# Substitutions in a minibinder against a YopX domain protein

The binder covers a surface of nonpolar and aromatic side chains on the target's strands, bordered by a short helical stretch and loops carrying acidic residues. The target is a YopX protein domain-containing protein from Bacillales, possibly just one domain of it.

Target sequence: MREVKYRAWDNVENKMYYPGEEENIHFYFDSSGIVAERFIEEEVCTPEGERGMYGGTEKLEHHKYMQYTGLKDNASEEEHPMEIFESDILFDPVNDEYYIVTWDESYANFFLKNIDDSLGKPDYDFAEYDTDVCDGLYVVGNIHENPELLCDSNVR

Starting minibinder: MSSVFLEMVENQEDPKKAAEALKELAEKYKSERLMRIYNKFNIIVDTISVETLKRIVKAVYEYLEEQ

The predicted pose of the binder on its target:
């Protein structure tokens, strides 16, 4: 079974959170769906002047969740391939092509949407690059952290 | 098999210097396409891992040498 996990983009702090990367950030599911929480630890003083630590949690409520696709970039050729998430930007260095990993609601599947939407630029199913991996494609960012990759080239 | 260029790339720990290897390839092959690729990656060196950059540089180098 493929691993099920999400990452979260906080559009107030402009920060991406990955499960397991920050000790204070926990991902879980509840009745409302996927949730990320931050454990906050504060140093506090009692009225008697004694110093203590206070812990609490807060949900990351100003964010978008992105699903892990279950695939890794260039996995058949690499020792340490990168996990591919929804909204990642994949780069083909041979053909100089960039794709956004996009969820297709109609087919319940991820596909590669070419960032150049001019006529004649195809989108691709993941299977068109490899059976279980995107060999020859590399995660280079995502639409939230790297919006500059989505602009037409400023090649000069 | 190994080359001096690939060994230099493999040993990079600075993303900016790893990206500059693309510039060296662009100049060696006089490739405007590779120069555009370098310029895009130079913009994101603070957010892309050095390991990803090394993987891309090696892939580009191997493709060029096979041509």
């Amino acid at each position: 079974m493929r691993e099920v996990k999400y990452r979260a983009w906080d559009n107030v702090e402009n920060k991406m959170y990955y499960p397991g990367e920050e000790e204070n950030i926990h991902f879980y599911f509840d009745s409302s769906g996927i949730v990320a929480e931050r454990f906050i630890e504060e140093e506090v003083c009692t009225p008697e002047g004694e110093r203590g630590m206070y812990g609490g949690t807060e949900k990351l409520e100003h964010h978008k969740y992105m699903q892990y696709t279950g695939l890794k970039d260039n996995a058949s050729e690499e020792e340490h391939p990168m996990e591919i998430f929804e909204s990642d930007i994949l780069f083909d260095p041979v053909n100089d092509e960039y794709y956004i990993v996009t969820w297709d609601e109609s087919y319940a599947n991820f596909f590669l949407k070419n960032i150049d939407d001019s006529l004649g630029k195809p989108d691709y199913d993941f299977a068109e690059y490899d059976t279980d991996v995107c060999d020859g494609l590399y995660v280079v960012g995502n639409i939230h952290e790297n919006p500059e990759l989505l602009c037409d080239s400023n090649v000069r | 098999m190994s080359s001096v260029f690939l060994e230099m790339v493999e040993n990079q720990e600075d993303p900016k210097k790893a990206a500059e290897a693309l510039k060296e390839l662009a100049e060696k092959y006089k490739s405007e396409r590779l120069m555009r690729i370098y310029n895009k990656f130079n913009i994101i060196v603070d957010t892309i891992s050095v390991e990803t950059l090394k993987r891309i540089v090696k892939a580009v180098y191997e493709y060029l040498e096979e041509q």

All structures and binding outcomes here come from computation, and none has been measured.

The 67-residue binder meets the target through helix 3, helix 4 and the loop between them. Below, residues numbered up to 67 are the binder's, and higher numbers are the target's. Each trial alters the current lead, the best design so far, and is compared with it.

## Trial 1: V60E

What does a negative charge do at position 60 in helix 4?

Result: V60E is far inferior by the score. Valine only grazes target P93, and with glutamate the binder cannot be placed reliably. A charge is probably costly beside this nonpolar surface. The starting design remains the current lead.

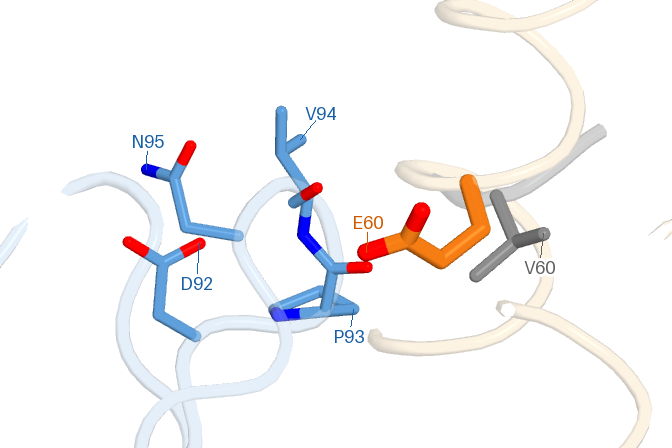
V60E overlaid on the earlier pose, with the old side chain gray, the new one orange and target D92, P93, V94 and N95 blue. Each close-up shows one of several predicted models, with close polar atoms joined by dashes; a bond that most other predictions lack is treated as absent in the text.

## Trial 2: Y63V

How does valine compare with tyrosine near the end of helix 4?

Result: Y63V is superior by the score and is carried forward. Tyrosine rests against target V94, whereas valine meets both P93 and V94, suggesting that a compact, branched side chain fits this loop better. Binder I56 also trades target Y138 for V140, which binder I48 releases.

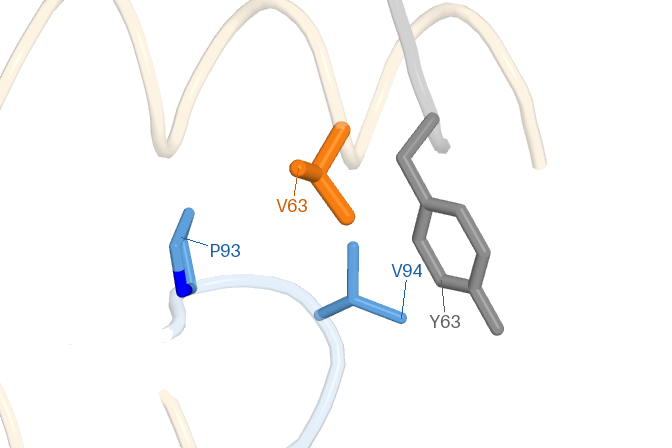
Y63V beside target P93 and V94.

## Trial 3: I48L

Does side-chain branching matter at loop position 48?

Result: By the score, I48L is far inferior and is dropped. Isoleucine only brushes target V140 and N146, yet the leucine variant has no dependable predicted placement. These sparse contacts do not explain the loss.

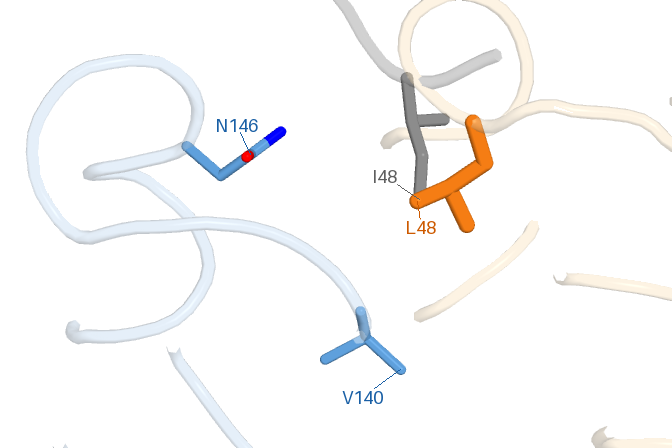
I48L near target V140 and N146.

## Trial 4: R55K

What follows from exchanging one positive residue for another in helix 4?

Result: R55K is inferior by the score, so arginine stays. Arginine forms a salt bridge with target D73 and leans on M82. Lysine instead touches E78 and Y138 and hydrogen-bonds to the H80 backbone, while binder V63 loses target P93. Arginine's broad charged group may reach D73 more readily.

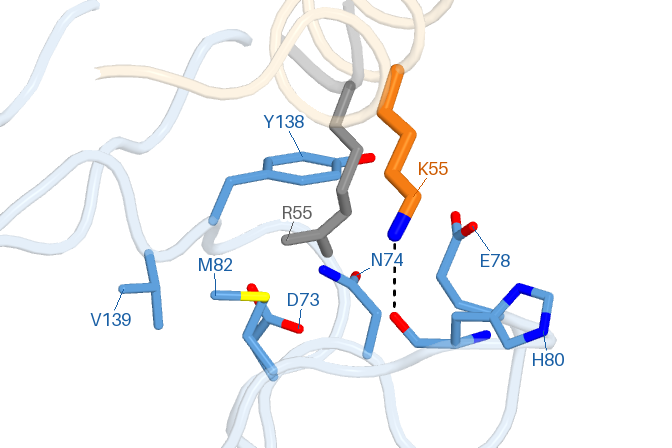
R55K among target D73, E78, H80, M82 and Y138.

## Trial 5: I44A

What happens when loop residue 44 shrinks to alanine?

Result: I44A is far superior by the score and joins the current lead. Alanine keeps isoleucine's contacts with target E148 and L149. Binder T47 gains a hydrogen bond to E148, I48 reaches L149, and R55 touches E79. The smaller side chain probably lets the loop settle against the target's helix.

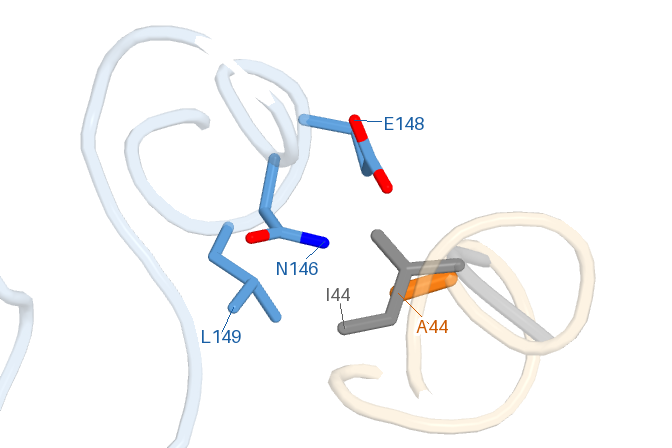
I44A beside target N146, E148 and L149.

## Trial 6: T47H/V60Y

How does the binder respond to rings in the loop and helix 4?

Result: T47H/V60Y is far inferior by the score and is discarded. In the current lead, T47 hydrogen-bonds to target N146 and E148, and V60 touches F91. The variant's position is uncertain. Lost hydrogen bonds or crowding could be responsible, but the two substitutions cannot be separated.

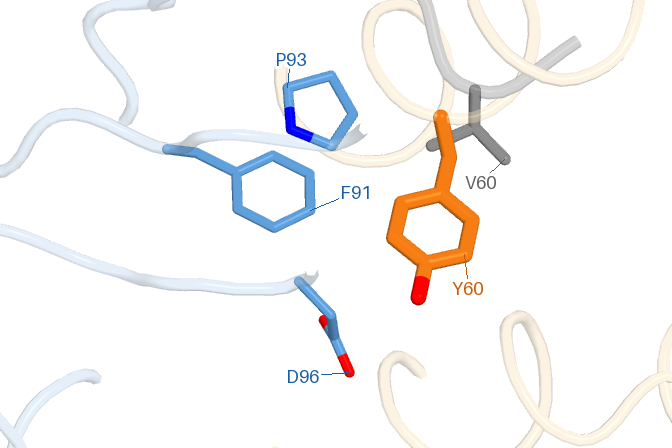
V60Y near target F91, P93 and D96.

## Trial 7: K40R

Does arginine differ from lysine at position 40 in helix 3?

Result: K40R is about level by the score, and lysine stays. Both lie against target Y98 and L149 and hydrogen-bond to the L149 backbone. Arginine lacks lysine's bond to the C151 backbone, apparently at little cost.

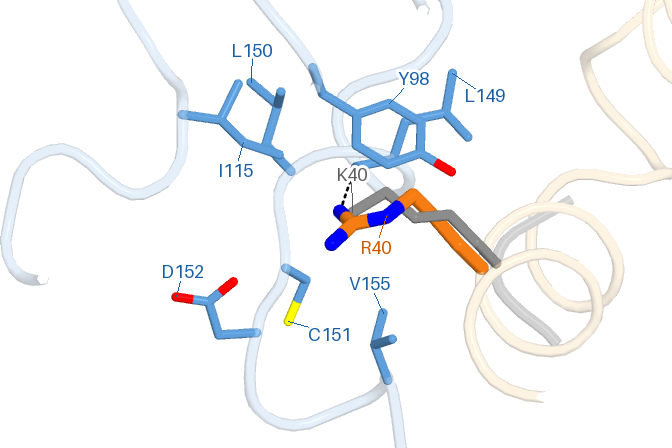
K40R with target Y98, L149 and C151.

## Trial 8: K40F/E62K

What comes of an aromatic ring in helix 3 and a charge reversal in helix 4?

Result: K40F/E62K is superior by the score, and both substitutions are kept. Phenylalanine gives up lysine's hydrogen bonds, retains target Y98 and L149, and adds I115 and N154, with a backbone hydrogen bond to the latter. Binder I43 also reaches N154, although K58 loses its salt bridge with target E78.

Position 62 goes from skimming target S76 to having no lasting partner. The ring's broader nonpolar contact is a plausible cause of the gain, but neither substitution is tested alone.

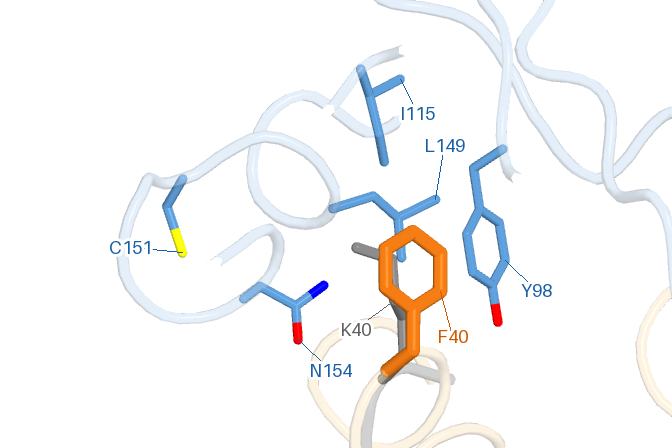
K40F among target Y98, I115, L149 and N154.

## Trial 9: R36F/K62S

Do two helix positions without lasting target contacts matter?

Result: R36F/K62S is far inferior by the score and is set aside. F36, in helix 3, reaches target V155 and R156, while S62 stays unengaged. Binder F40 loses its contact and hydrogen bond with N154. The new ring may disturb the target's tail, though serine could also weaken helix 4.

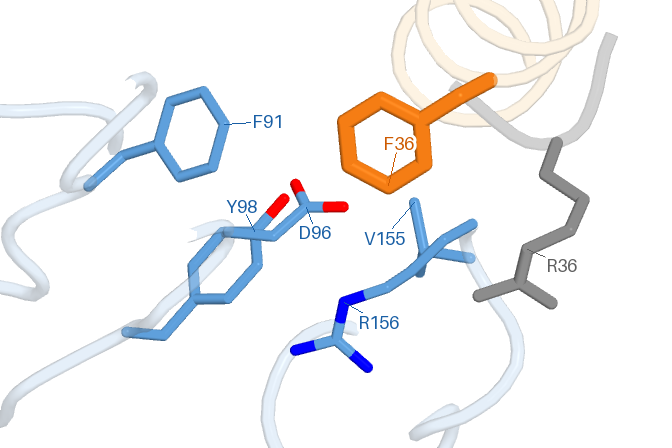
R36F with target Y98, V155 and R156, the old binder overlaid on the new pose.

## Trial 10: F40V/F41L

How do aliphatic side chains compare with the adjacent rings of helix 3?

Result: By the score, F40V/F41L is inferior, so both rings stay. V40 keeps target Y98 and finds V155 but loses I115, L149 and N154. F41 touches F91, Y98 and V140, whereas L41 holds no stable contact. Together, the smaller residues seem to cover this nonpolar patch less fully.

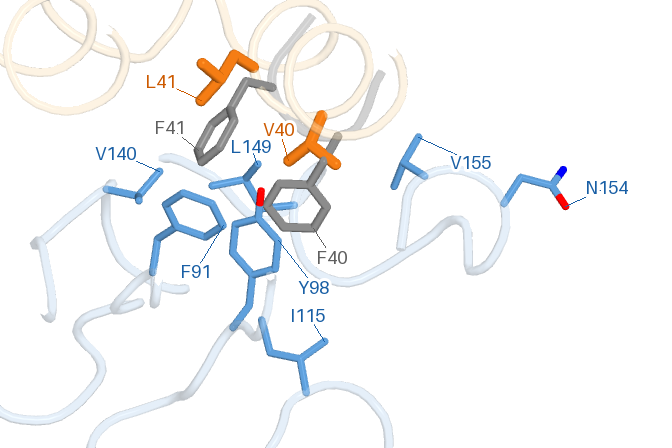
F40V/F41L facing target F91, Y98, I115, V140 and L149.

## Trial 11: V63I

What does one extra carbon do at position 63?

Result: V63I roughly ties with the current lead by the score and is not adopted. Both residues touch target P93 and V94, which appear to accept either branched shape. Elsewhere, binder R55 gains a salt bridge with target E78, while R33, I43 and V60 lose contacts.

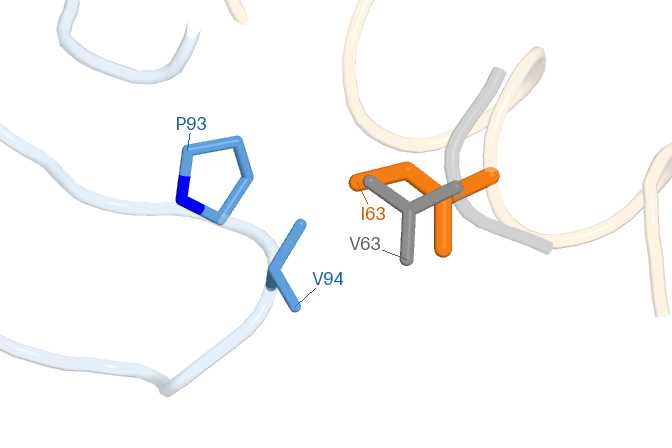
V63I beside target P93 and V94.

## Trial 12: R36K

Does the choice of positive residue matter at position 36?

Result: R36K is about equal by the score, and arginine remains. Neither side chain engages the target consistently, which may explain the tie. Binder R33 loses its hydrogen bond to target V94, and R55 its contact with M82, without evident cost.

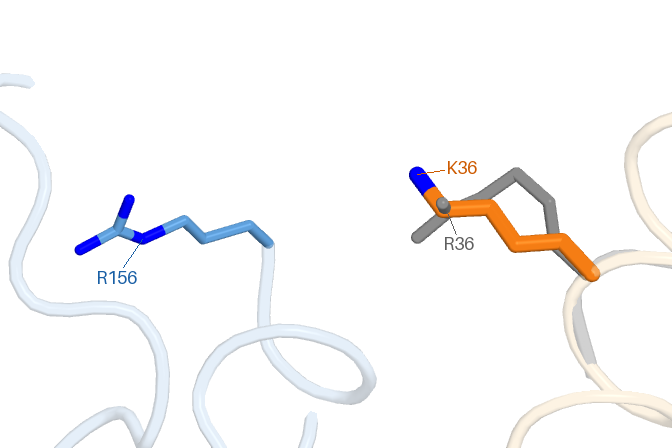
R36K near target R156.

## Trial 13: A44R/K62E

What happens with arginine in the loop and glutamate restored at position 62?

Result: A44R/K62E is far inferior by the score and is rejected. A44 sits against target E148 and L149, K62 has no regular partner, and the variant finds no reliable arrangement on the target. Crowding at 44 would fit the earlier gain from alanine, though K62E may contribute.

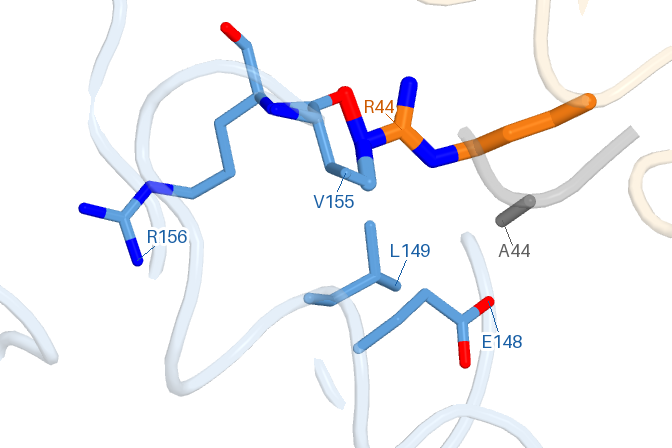
A44R with target E148, L149, V155 and R156.

## Trial 14: I37E/F40D

How does helix 3 fare with two acidic substitutions?

Result: I37E/F40D is far inferior by the score, leaving the current lead unchanged. I37 touches target F91 and D96, whereas E37 loses F91 and puts its negative charge beside D96. D40 keeps none of the ring's contacts. The binder shifts, and F41 leaves F91 and Y98. Charge repulsion and lost nonpolar contact probably both contribute.

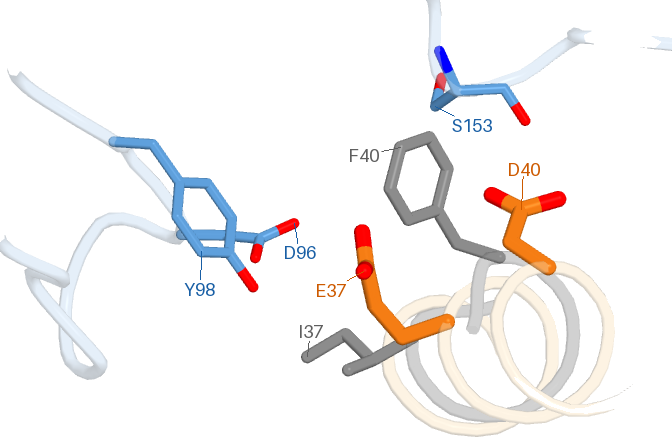
I37E/F40D near target D96, Y98 and S153, the old binder overlaid on the new pose.

## Trial 15: A44L/I56Q

What do leucine in the loop and glutamine in helix 4 do together?

Result: By the score, A44L/I56Q is far inferior, and neither is kept. In the current lead, A44 meets target E148 and L149, and I56 lies against F91 and V140. The variant cannot be positioned with confidence. Added bulk at 44, a polar amide on a nonpolar patch, or both may be responsible.

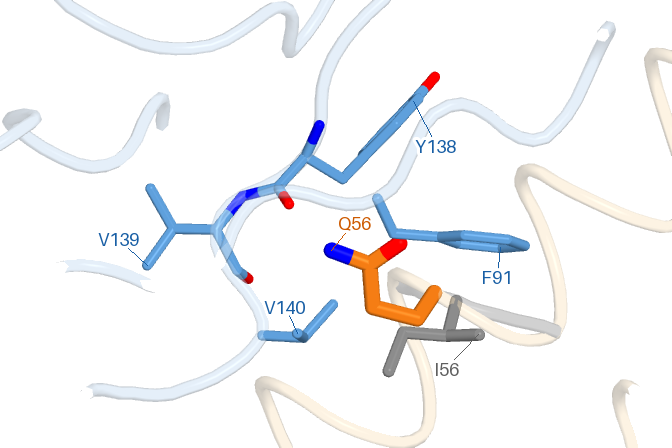
I56Q overlaid on the earlier pose, with target F91, Y138, V139 and V140.

## Trial 16: F41N

What is the effect of a small polar residue at position 41?

Result: F41N is far inferior by the score, so phenylalanine stays. The ring spans target F91, Y98 and V140, and with asparagine no trustworthy placement emerges. This single substitution suggests that the site needs a large nonpolar side chain.

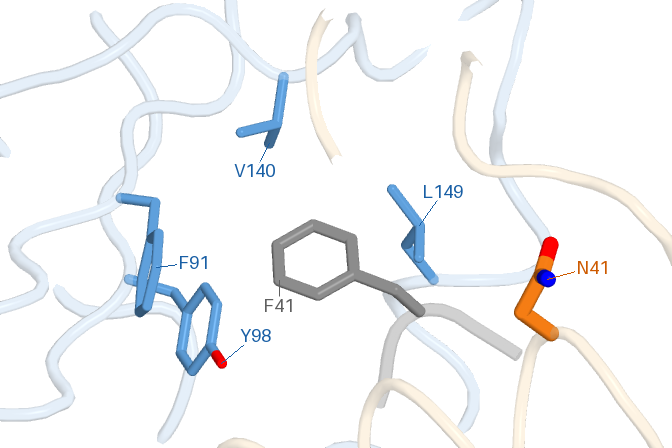
F41N overlaid on the earlier pose, with target F91, Y98, V140 and L149.

## The design with K40F/I44A/E62K/Y63V

The best design overall carries these four substitutions. It is far superior to the start by the score, and its interface is predicted with confidence.

Final sequence: MSSVFLEMVENQEDPKKAAEALKELAEKYKSERLMRIYNFFNIAVDTISVETLKRIVKAVYKVLEEQ

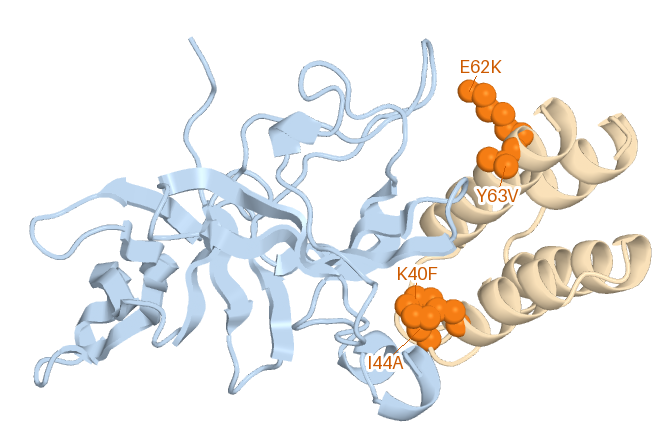
The whole final complex, with the target pale blue, the binder pale orange and side chains that differ from the start as orange spheres.

## What this target wants from a binder

The predictions favor nonpolar coverage of target F91, Y98, V140 and L149, supplied by binder F40 and F41 together with I37, I56 and V60. In the loop, they favor a small alanine at 44, alongside isoleucine at 48 and a T47 that hydrogen-bonds to target N146 and E148. At the edges, they prefer arginine at 55, paired with target D73, and valine or isoleucine at 63 against P93 and V94.

Predicted binding suffers with asparagine at 41, leucine at 48, lysine at 55 or glutamate at 60. Paired substitutions also argue, less directly, against bulk at 44, acids at 37 and 40, glutamine at 56, and rings at 36, 47 and 60.